The target is the phage ABA sandwich domain-containing protein from Verrucomicrobiota bacterium.

Target sequence: MKETLHQWLARRTQLPGVLACGVRYPDKTSFTQTWSADFPAQALDNALRCMSDAFQVLKINFFPHERARWVYEHAFLYCARRDDGICLGIFTAKDPQTFDAAAVEYLVEEFRLLDNATPKQEAKA

Starting minibinder sequence: MKKEFFNNIEKSFYYFIYKVLYKRYKKLKKSKKYSSKKQKKKLKKLEKKIEKYKEASKDNKNASVELKN

Predicted starting complex, target first:
């Protein structure tokens, strides 16, 4: 049985220092995971929307960037966009004793290369 | 995290979008492709969009962004 994108996200983002994550689809739906009360799903969804909007602006204006890291006071936000328009966001701690940047970068690259089924099939109960 | 953190995230993305649009605007303004009335109207629309995002961002420069292909 093929692993779904939501199953992959839930399995692969259980890393030290990952606070929350999610994917946002071109149809403007999101799937989120959070391990911190500071990252409620509604706020996370709004952040993913902003991320997706930013990548769309880059694409429409012919900028080639498909990955980014946002540096905030108390967190990193790792962002990526795929060719199919699905975007990934991962919030992490900044303390190198609790957070492994190489592991998260590898996860981002894995996401970009993933060839998964459509989100609508994954959302069916 | 508090609502203030997520408001700062939103503003930081608006600031980023403003900067990207402004960079594009400067390139287009240097180009002689904007000689027609229709193209000049599109440039004016871009100006208004840039101002809108700049205002929405509240000049939130506190986040840095590392871009990659």
């Amino acid at each position: 049985m093929k692993e779904t994108l939501h199953q992959w996200l839930a399995r692969r983002t259980q890393l030290p220092g990952v606070l929350a994550c999610g994917v946002r689809y071109p149809d403007k739906t999101s799937f989120t995971q959070t391990w911190s009360a500071d990252f409620p799903a509604q706020a996370l969804d709004n952040a993913l929307r902003c991320m997706s909007d930013a990548f769309q602006v880059l694409k429409i204006n012919f900028f080639p960037h498909e990955r980014a890291r946002w540096v905030y006071e108390h967190a990193f936000l790792y962002c990526a966009r795929r060719d199919d328009g699905i975007c990934l966001g991962i919030f992490t701690a900044k303390d190198p004793q609790t957070f492994d940047a190489a592991a998260v970068e590898y996860l981002v690259e894995e996401f970009r290369l993933l060839d998964n089924a459509t989100p609508k099939q994954e959302a069916k109960a | 995290m508090k609502k203030e953190f997520f408001n700062n995230i939103e503003k930081s993305f608006y600031y980023f979008i403003y900067k990207v649009l402004y960079k594009r605007y400067k390139k287009l303004k240097k180009s002689k492709k904007y000689s027609s009335k229709k193209q000049k109207k599109k440039l004016k629309k871009l100006e208004k969009k840039i101002e809108k995002y700049k205002e929405a961002s509240k000049d939130n420069k506190n986040a840095s962004v590392e871009l990659k292909n």

All structures and outcomes described here are predictions from a structural model and have not been verified by measurement.

## Variant 1

M1I, F16L, L21I and V65A are made in the starting design, the first parent. In the binder's first helix, Phe16 contacts target Ala54, Leu58 and Trp70, and Leu21 contacts target Val57. Val65, in the binder's strand, meets target Trp70, while binder Met1 has no stable partner.

This variant is predicted to bind much like the parent, which is retained. Ile1 reaches target Asp38, Phe39 and His74, and Ala65 still meets Trp70. However, Leu16 keeps only Trp70, Ile21 only grazes Val57, and binder Glu10 loses its polar bonds to target Asn46 and Arg49. Gains and losses may cancel.

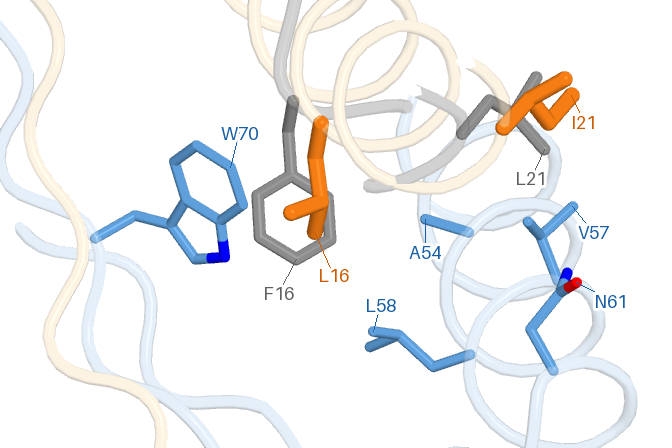
F16L and L21I, with old side chains in gray and new ones in orange, beside target Ala54, Val57, Leu58 and Trp70 in blue. Each close-up shows one of several predicted models, with close polar atoms joined by dashes; a bond that most other predictions lack is treated as absent in the text.

## Variant 2

N69Q lengthens the binder's last residue, which rests on target Pro64 and makes a backbone hydrogen bond to target Arg112.

The change is neutral for predicted binding and is not kept. Gln69 makes the same contacts, so its extra methylene appears to add nothing.

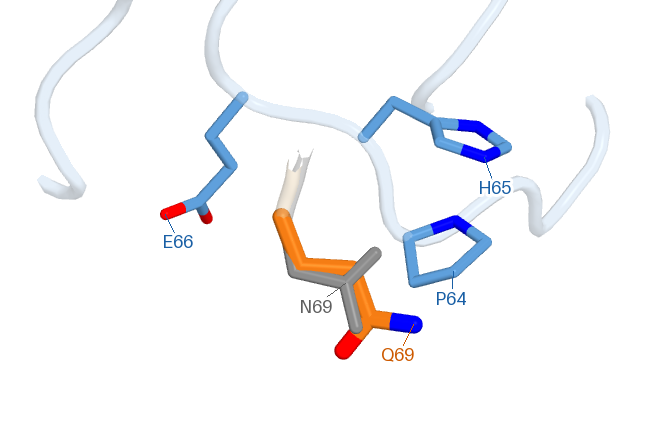
N69Q beside target Pro64, His65 and Glu66.

## Variant 3

E10F, F16Y, R24F and K68I are combined. In the binder's helix, Glu10 hydrogen-bonds to target Asn46, forms a salt bridge with Arg49 and touches Cys50. Binder Phe16 covers target Ala54, Leu58 and Trp70, and Arg24 meets target Asn61 and Phe62. In the binder's strand, Lys68 pairs with the backbone of target Glu66 and Arg67 and bridges to Glu105.

Carrying these changes, the binder is expected to be far weaker than the parent, which stays. Phe10 only grazes Cys50, and Ile68 contacts target Arg67 and Ala68 without the backbone bonds or salt bridge. Tyr16 hydrogen-bonds to target His65, and Phe24 shifts to target Phe63. Losing polar bonds from both helix and strand is a plausible cause, though no change is isolated.

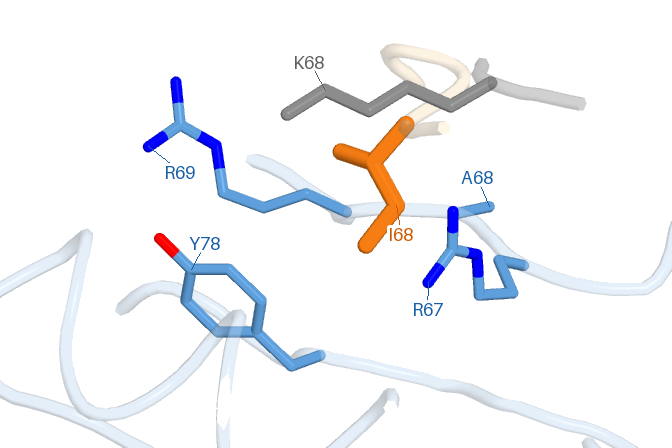
K68I beside target Arg67, Ala68 and Arg69, with the old binder overlaid on the new pose.

## Variant 4

S64T adds a methyl group to a binder strand residue whose backbone pairs with target Val71.

The S64T variant is no different from the parent in modelled binding and is set aside. Thr64 keeps the pairing and also packs against Val71, apparently too small a gain to matter.

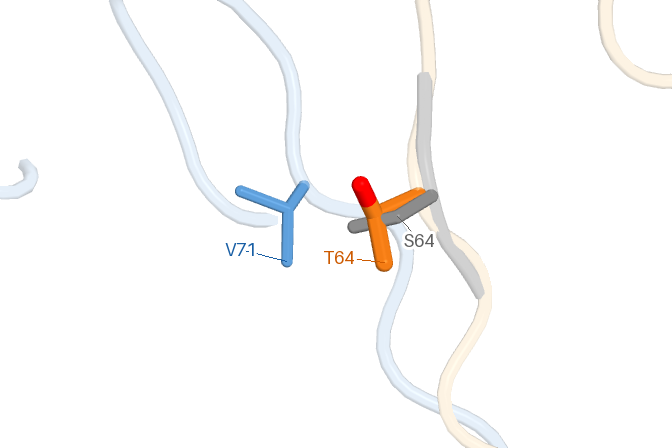
S64T beside target Val71.

## Variant 5

I9V shortens a binder helix residue that lies against target Tyr72 and Phe91.

The change improves predicted binding, and this variant becomes the parent. Val9 touches only Tyr72, while binder Phe6 now reaches target Phe91 and binder Phe5 reaches target Ala75. The smaller side chain may let these neighboring rings settle more closely on the target.

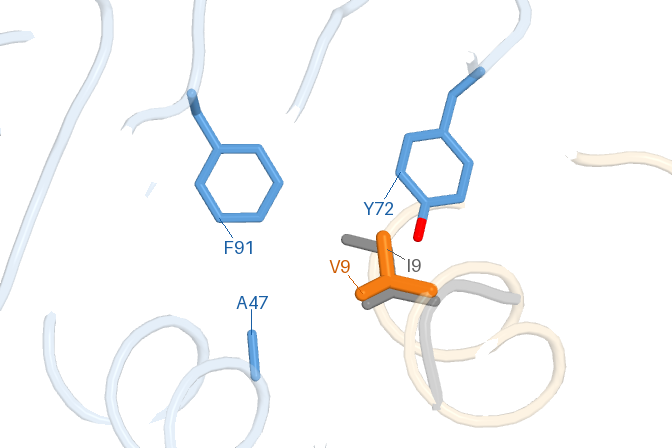
I9V among target Ala47, Tyr72 and Phe91.

## Variant 6

E66L replaces a binder strand glutamate that engages target Arg69 through backbone pairing, packing and a salt bridge.

With E66L, the binder is expected to bind about as well as the parent, which is retained. Leu66 keeps only the backbone pairing, suggesting that the salt bridge contributes little.

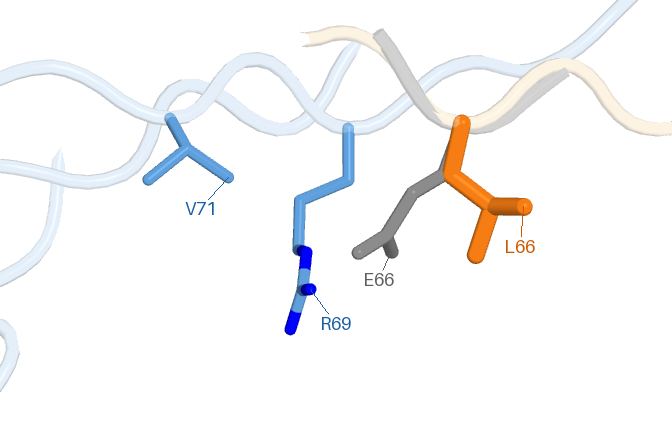
E66L beside target Arg69 and Val71.

## Variant 7

F6H and I17V alter the binder's helix, and E66F and L67Y its strand. Phe6 contacts target Phe39, Ala43 and Phe91, and Ile17 contacts target Asp53, Ala54 and Val57. Binder Glu66 pairs with target Arg69, and Leu67 rests on target His65.

The set causes a large loss in predicted binding and is dropped. His6 hydrogen-bonds to the backbone of target Asp38 but leaves Phe91, and Val17 leaves Asp53. Phe66 trades the salt bridge for contact with target Val71, while Tyr67 stays on His65. Binder Glu10 loses its salt bridge, and binder Lys68 its backbone bond to target Glu66. The cost may be spread over both helix and strand.

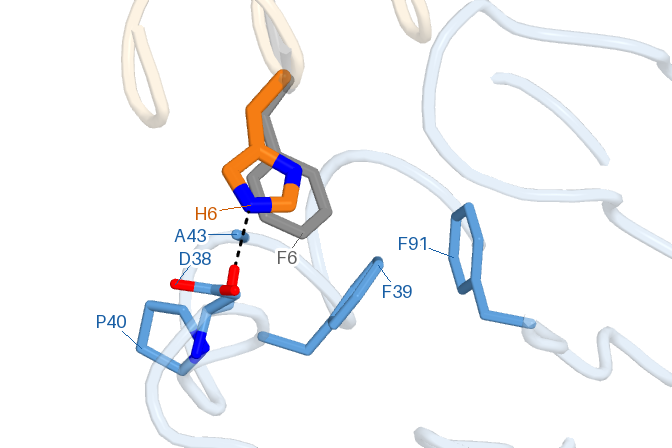
F6H near target Asp38, Phe39, Ala43 and Phe91.

## Variant 8

E10R, S12G, K23R and K68E include two charge reversals. Binder Glu10 bonds to target Asn46 and Arg49, Ser12 meets target Trp70 and hydrogen-bonds to Tyr72, and Lys23 touches target Phe63. Binder Lys68 pairs with target Glu66 and Arg67.

With these changes, predicted binding is far weaker, and the parent stays. Arg10 keeps only target Cys50, Gly12 makes faint contact, Arg23 has no stable partner, and Glu68 loses the backbone pairing. A positive charge near Arg49 and a flexible glycine within a helix could both contribute.

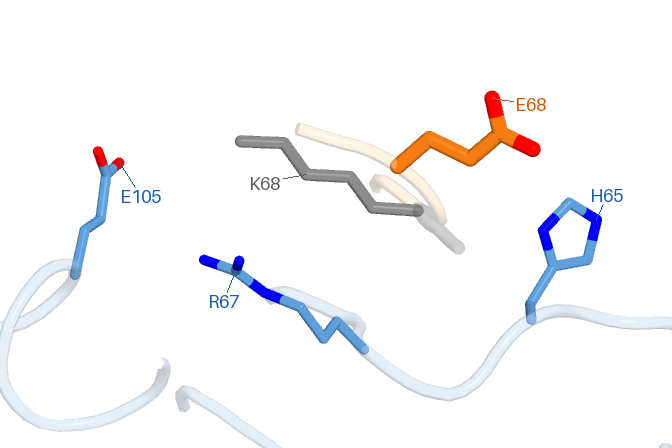
K68E near target His65, Arg67 and Glu105.

## Variant 9

L67H puts a polar ring in place of the binder leucine that lies against target His65.

Carrying L67H, the binder is expected to be weaker than the parent, so the change is dropped. His67 still touches His65, but binder Lys68 loses its backbone bond to target Glu66, and binder Asn69 leaves target Pro64. A hydrogen bond from binder Tyr14 to target Arg49 also disappears. Leucine probably helps seat the end of the strand.

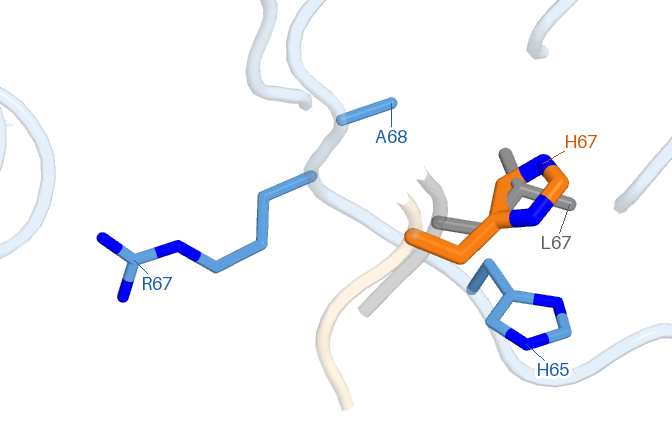
L67H beside target His65, Arg67 and Ala68.

## Variant 10

F16W, R24S, L67D and K68A are made together. Binder Phe16 covers target Ala54, Leu58 and Trp70, and Arg24 touches target Asn61. Binder Leu67 meets target His65, and Lys68 pairs with target Glu66 and Arg67.

The combination is a large setback for modelled binding and is not kept. Trp16 adds target Phe55 and His65, and Asp67 remains on His65, but Ser24 only brushes target Phe63 and Ala68 loses the backbone pairing. Binder Glu10 also loses its salt bridge. A loosened strand end may outweigh the wider reach of tryptophan.

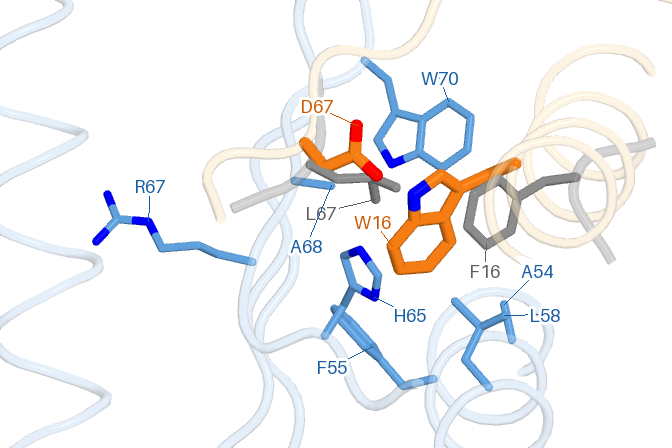
F16W and L67D near target Phe55, Leu58, His65 and Trp70.

## Variant 11

L21Y enlarges a binder helix residue that contacts only target Val57.

The L21Y variant is a stronger predicted binder and becomes the parent. Tyr21 keeps Val57 and extends to target Asn61. A ring with a polar tip plausibly suits a site where a hydrophobic side chain borders an amide.

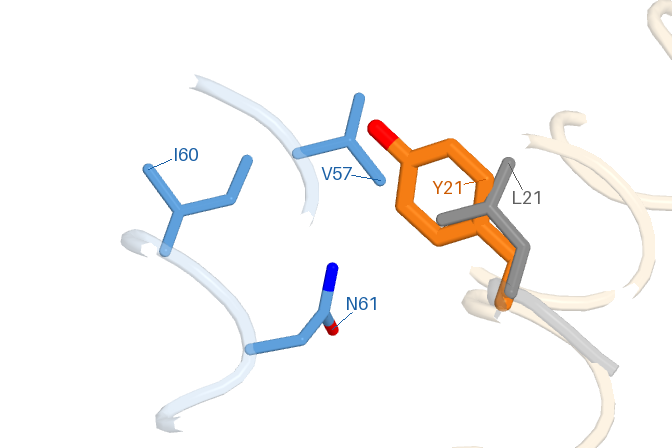
L21Y beside target Val57, Ile60 and Asn61.

## Variant 12

Y21F, L46K, E66M and L67F are combined. Binder Tyr21 contacts target Val57 and Asn61, and Leu46, in the binder's second helix, grazes the same Asn61. Binder Glu66 and Leu67 meet target Arg69 and His65, respectively.

With this set, the binder is expected to be far weaker than the parent, which stays. Phe21 and Lys46 both leave Asn61, and Met66 keeps only its backbone pairing. Phe67 adds target Leu58 and Ala68, while binder Val20 loses Leu58 and binder Glu10 its salt bridge. The bulkier residue at 67 may displace the helix, although its effect cannot be separated from the others.

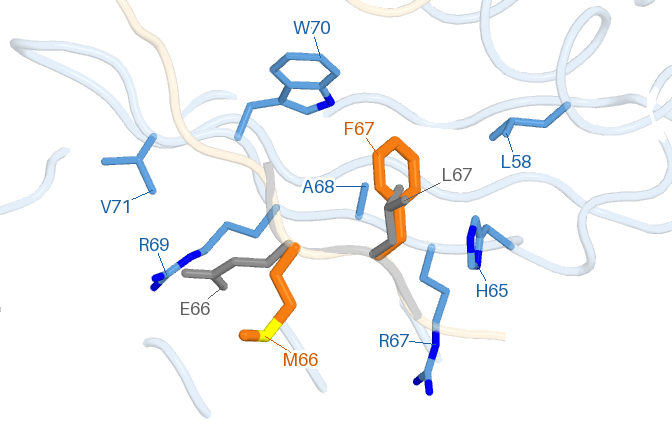
L67F and E66M near target Leu58, His65, Ala68 and Arg69.

## Variant 13

K68R preserves the charge of a binder residue that pairs with the backbone of target Glu66 and Arg67 and lies against Arg67.

The change counts as neutral for computed binding and is not kept. Arg68 retains the pairing and forms a salt bridge with target Glu105, but sits near the positive Arg67. Attraction and repulsion may offset each other.

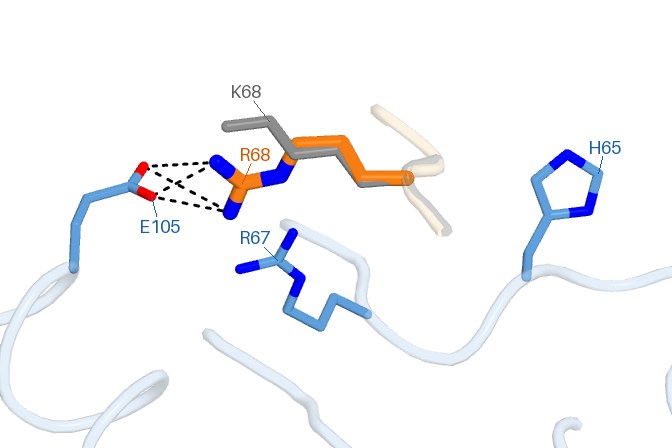
K68R near target His65, Arg67 and Glu105.

## Variant 14

E66L is now made in the parent containing Tyr21, where binder Glu66 still has its backbone pairing and salt bridge with target Arg69.

This variant matches the parent in predicted binding and is set aside. The backbone bond again survives alone, consistent with a dispensable side-chain charge.

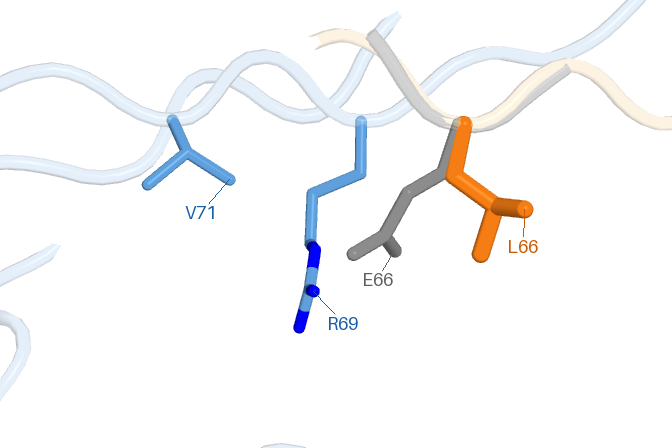
E66L with target Arg69 and Val71.

## Variant 15

E66V places a branched side chain at the same binder position, opposite target Arg69.

Carrying E66V, the binder is expected to bind much like the parent, which is retained. Val66 preserves only the backbone bond. Valine generally favors strands, but that brings no evident benefit here.

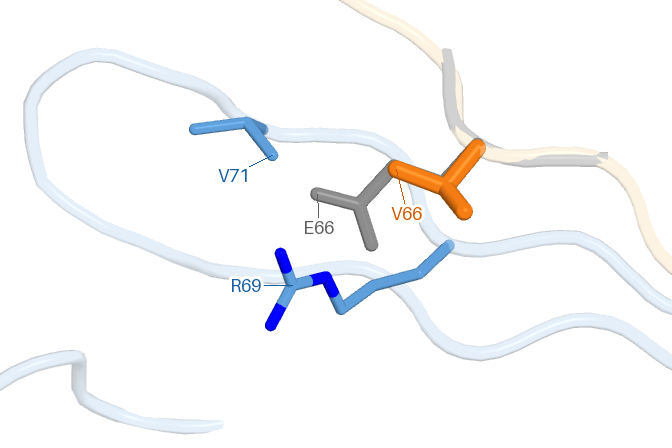
E66V with target Arg69 and Val71.

## Variant 16

F6W, K11F, V20T and K68G are made together. Binder Phe6 contacts target Phe39, Ala43 and Phe91, while binder Lys11 has no stable partner. Binder Val20 contacts target Val57, Leu58 and Phe63, and Lys68 pairs with target Glu66 and Arg67.

The set is a gain for predicted binding and gives the new parent. Trp6 and Thr20 keep the same partners, Phe11 stays off the target, and Gly68 holds the backbone pairing without a side chain. Binder Phe5 loses target Phe39. The contacts do not explain the gain, and no single change can be credited.

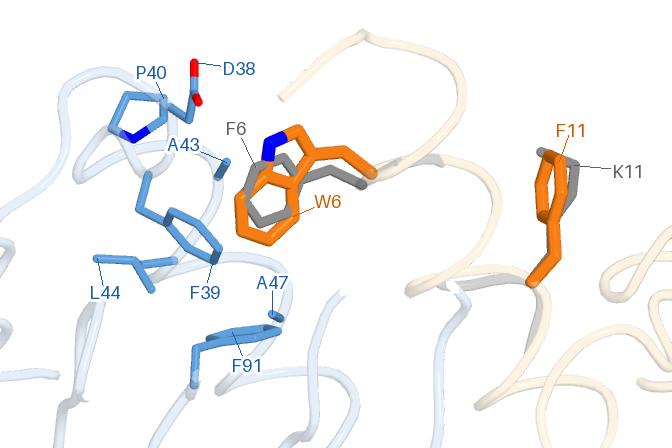
F6W and K11F, shown with target Phe39, Ala43, Leu44 and Phe91.

## Variant 17

F13A removes a ring from the binder's helix that contacts target Cys50, Met51, Ala54, Trp70 and Leu77.

The F13A variant is about equal to the parent in modelled binding and is not kept. Ala13 touches only Cys50, binder Ser12 leaves target Trp70, and binder Val9 gains target Ala47. The contacts do not show why losing so much packing is tolerated.

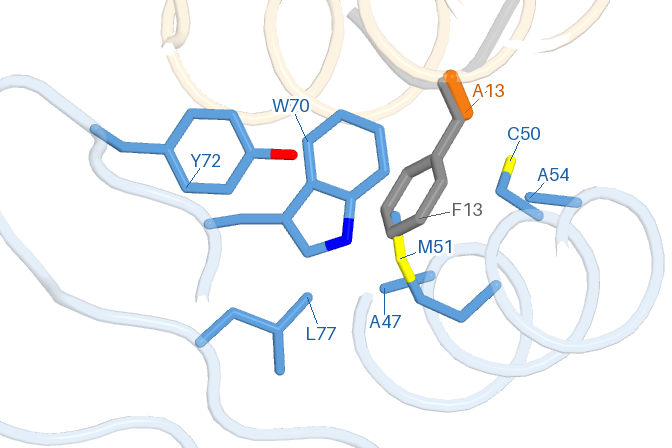
F13A among target Cys50, Met51, Ala54, Trp70 and Leu77.

## Variant 18

F5I, E10D, F16M and L46D are combined. Binder Phe5 contacts target Tyr72 and Phe91, and Glu10 bonds to target Asn46 and Arg49. Binder Phe16 covers target Ala54, Leu58 and Trp70, and Leu46 grazes target Asn61.

With these changes, the binder is expected to be far weaker than the parent, which stays. Ile5 and Met16 keep their partners, but Asp10 loses its polar bonds and Asp46 has no stable contact. Binder Val9 and Ile17 leave target Tyr72 and Asp53, respectively. Aspartate, shorter than glutamate and less suited to helices, may be partly responsible.

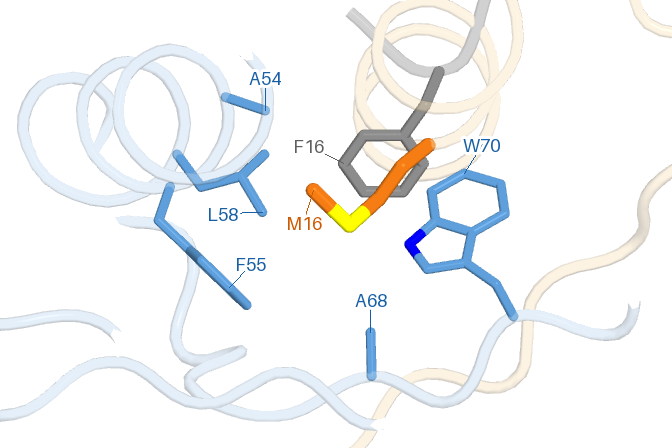
F16M among target Ala54, Leu58 and Trp70.

## The resulting design

The best design is variant 16, which carries F6W, I9V, K11F, V20T, L21Y and K68G. It is predicted to bind far better than the starting design, and its interface is modelled with confidence.

Final sequence: MKKEFWNNVEFSFYYFIYKTYYKRYKKLKKSKKYSSKKQKKKLKKLEKKIEKYKEASKDNKNASVELGN

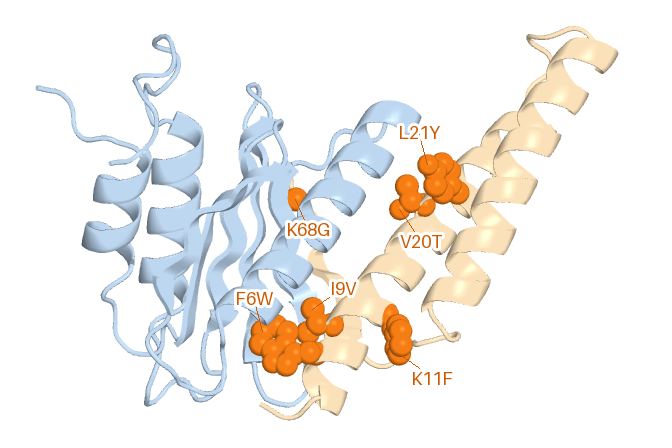
The final complex, with the target in pale blue, the binder in pale orange and side chains that differ from the start as orange spheres.

## What the target wants from a binder

The predictions favor a helix laid across the target's hydrophobic surface, together with a strand paired to the target backbone from Glu66 to Val71. On the binder's helix, the clearest preferences, each shown by a single change, are valine over isoleucine at 9 and tyrosine over leucine at 21. The best design also has aromatic residues at 5, 6 and 16, isoleucine at 17 and threonine at 20, none tested alone. Binder Phe13 packs widely, yet alanine is tolerated there.

Glutamate appears preferable at binder position 10, facing target Asn46 and Arg49. Every replacement accompanies a large predicted loss, though always with other changes, and variant 1 loses these bonds at no net cost.

On the binder's strand, the predictions favor intact backbone pairing over side-chain charge. Position 64 accepts threonine, 66 accepts leucine or valine, and 68 keeps its pairing as lysine, arginine or glycine. Leucine is favored at 67, where histidine alone weakens predicted binding, and tyrosine, phenylalanine and aspartate appear only in combinations predicted to be far weaker. The changes to avoid are those that replace binder Glu10 or Leu67, or that lift the end of the strand from the target backbone.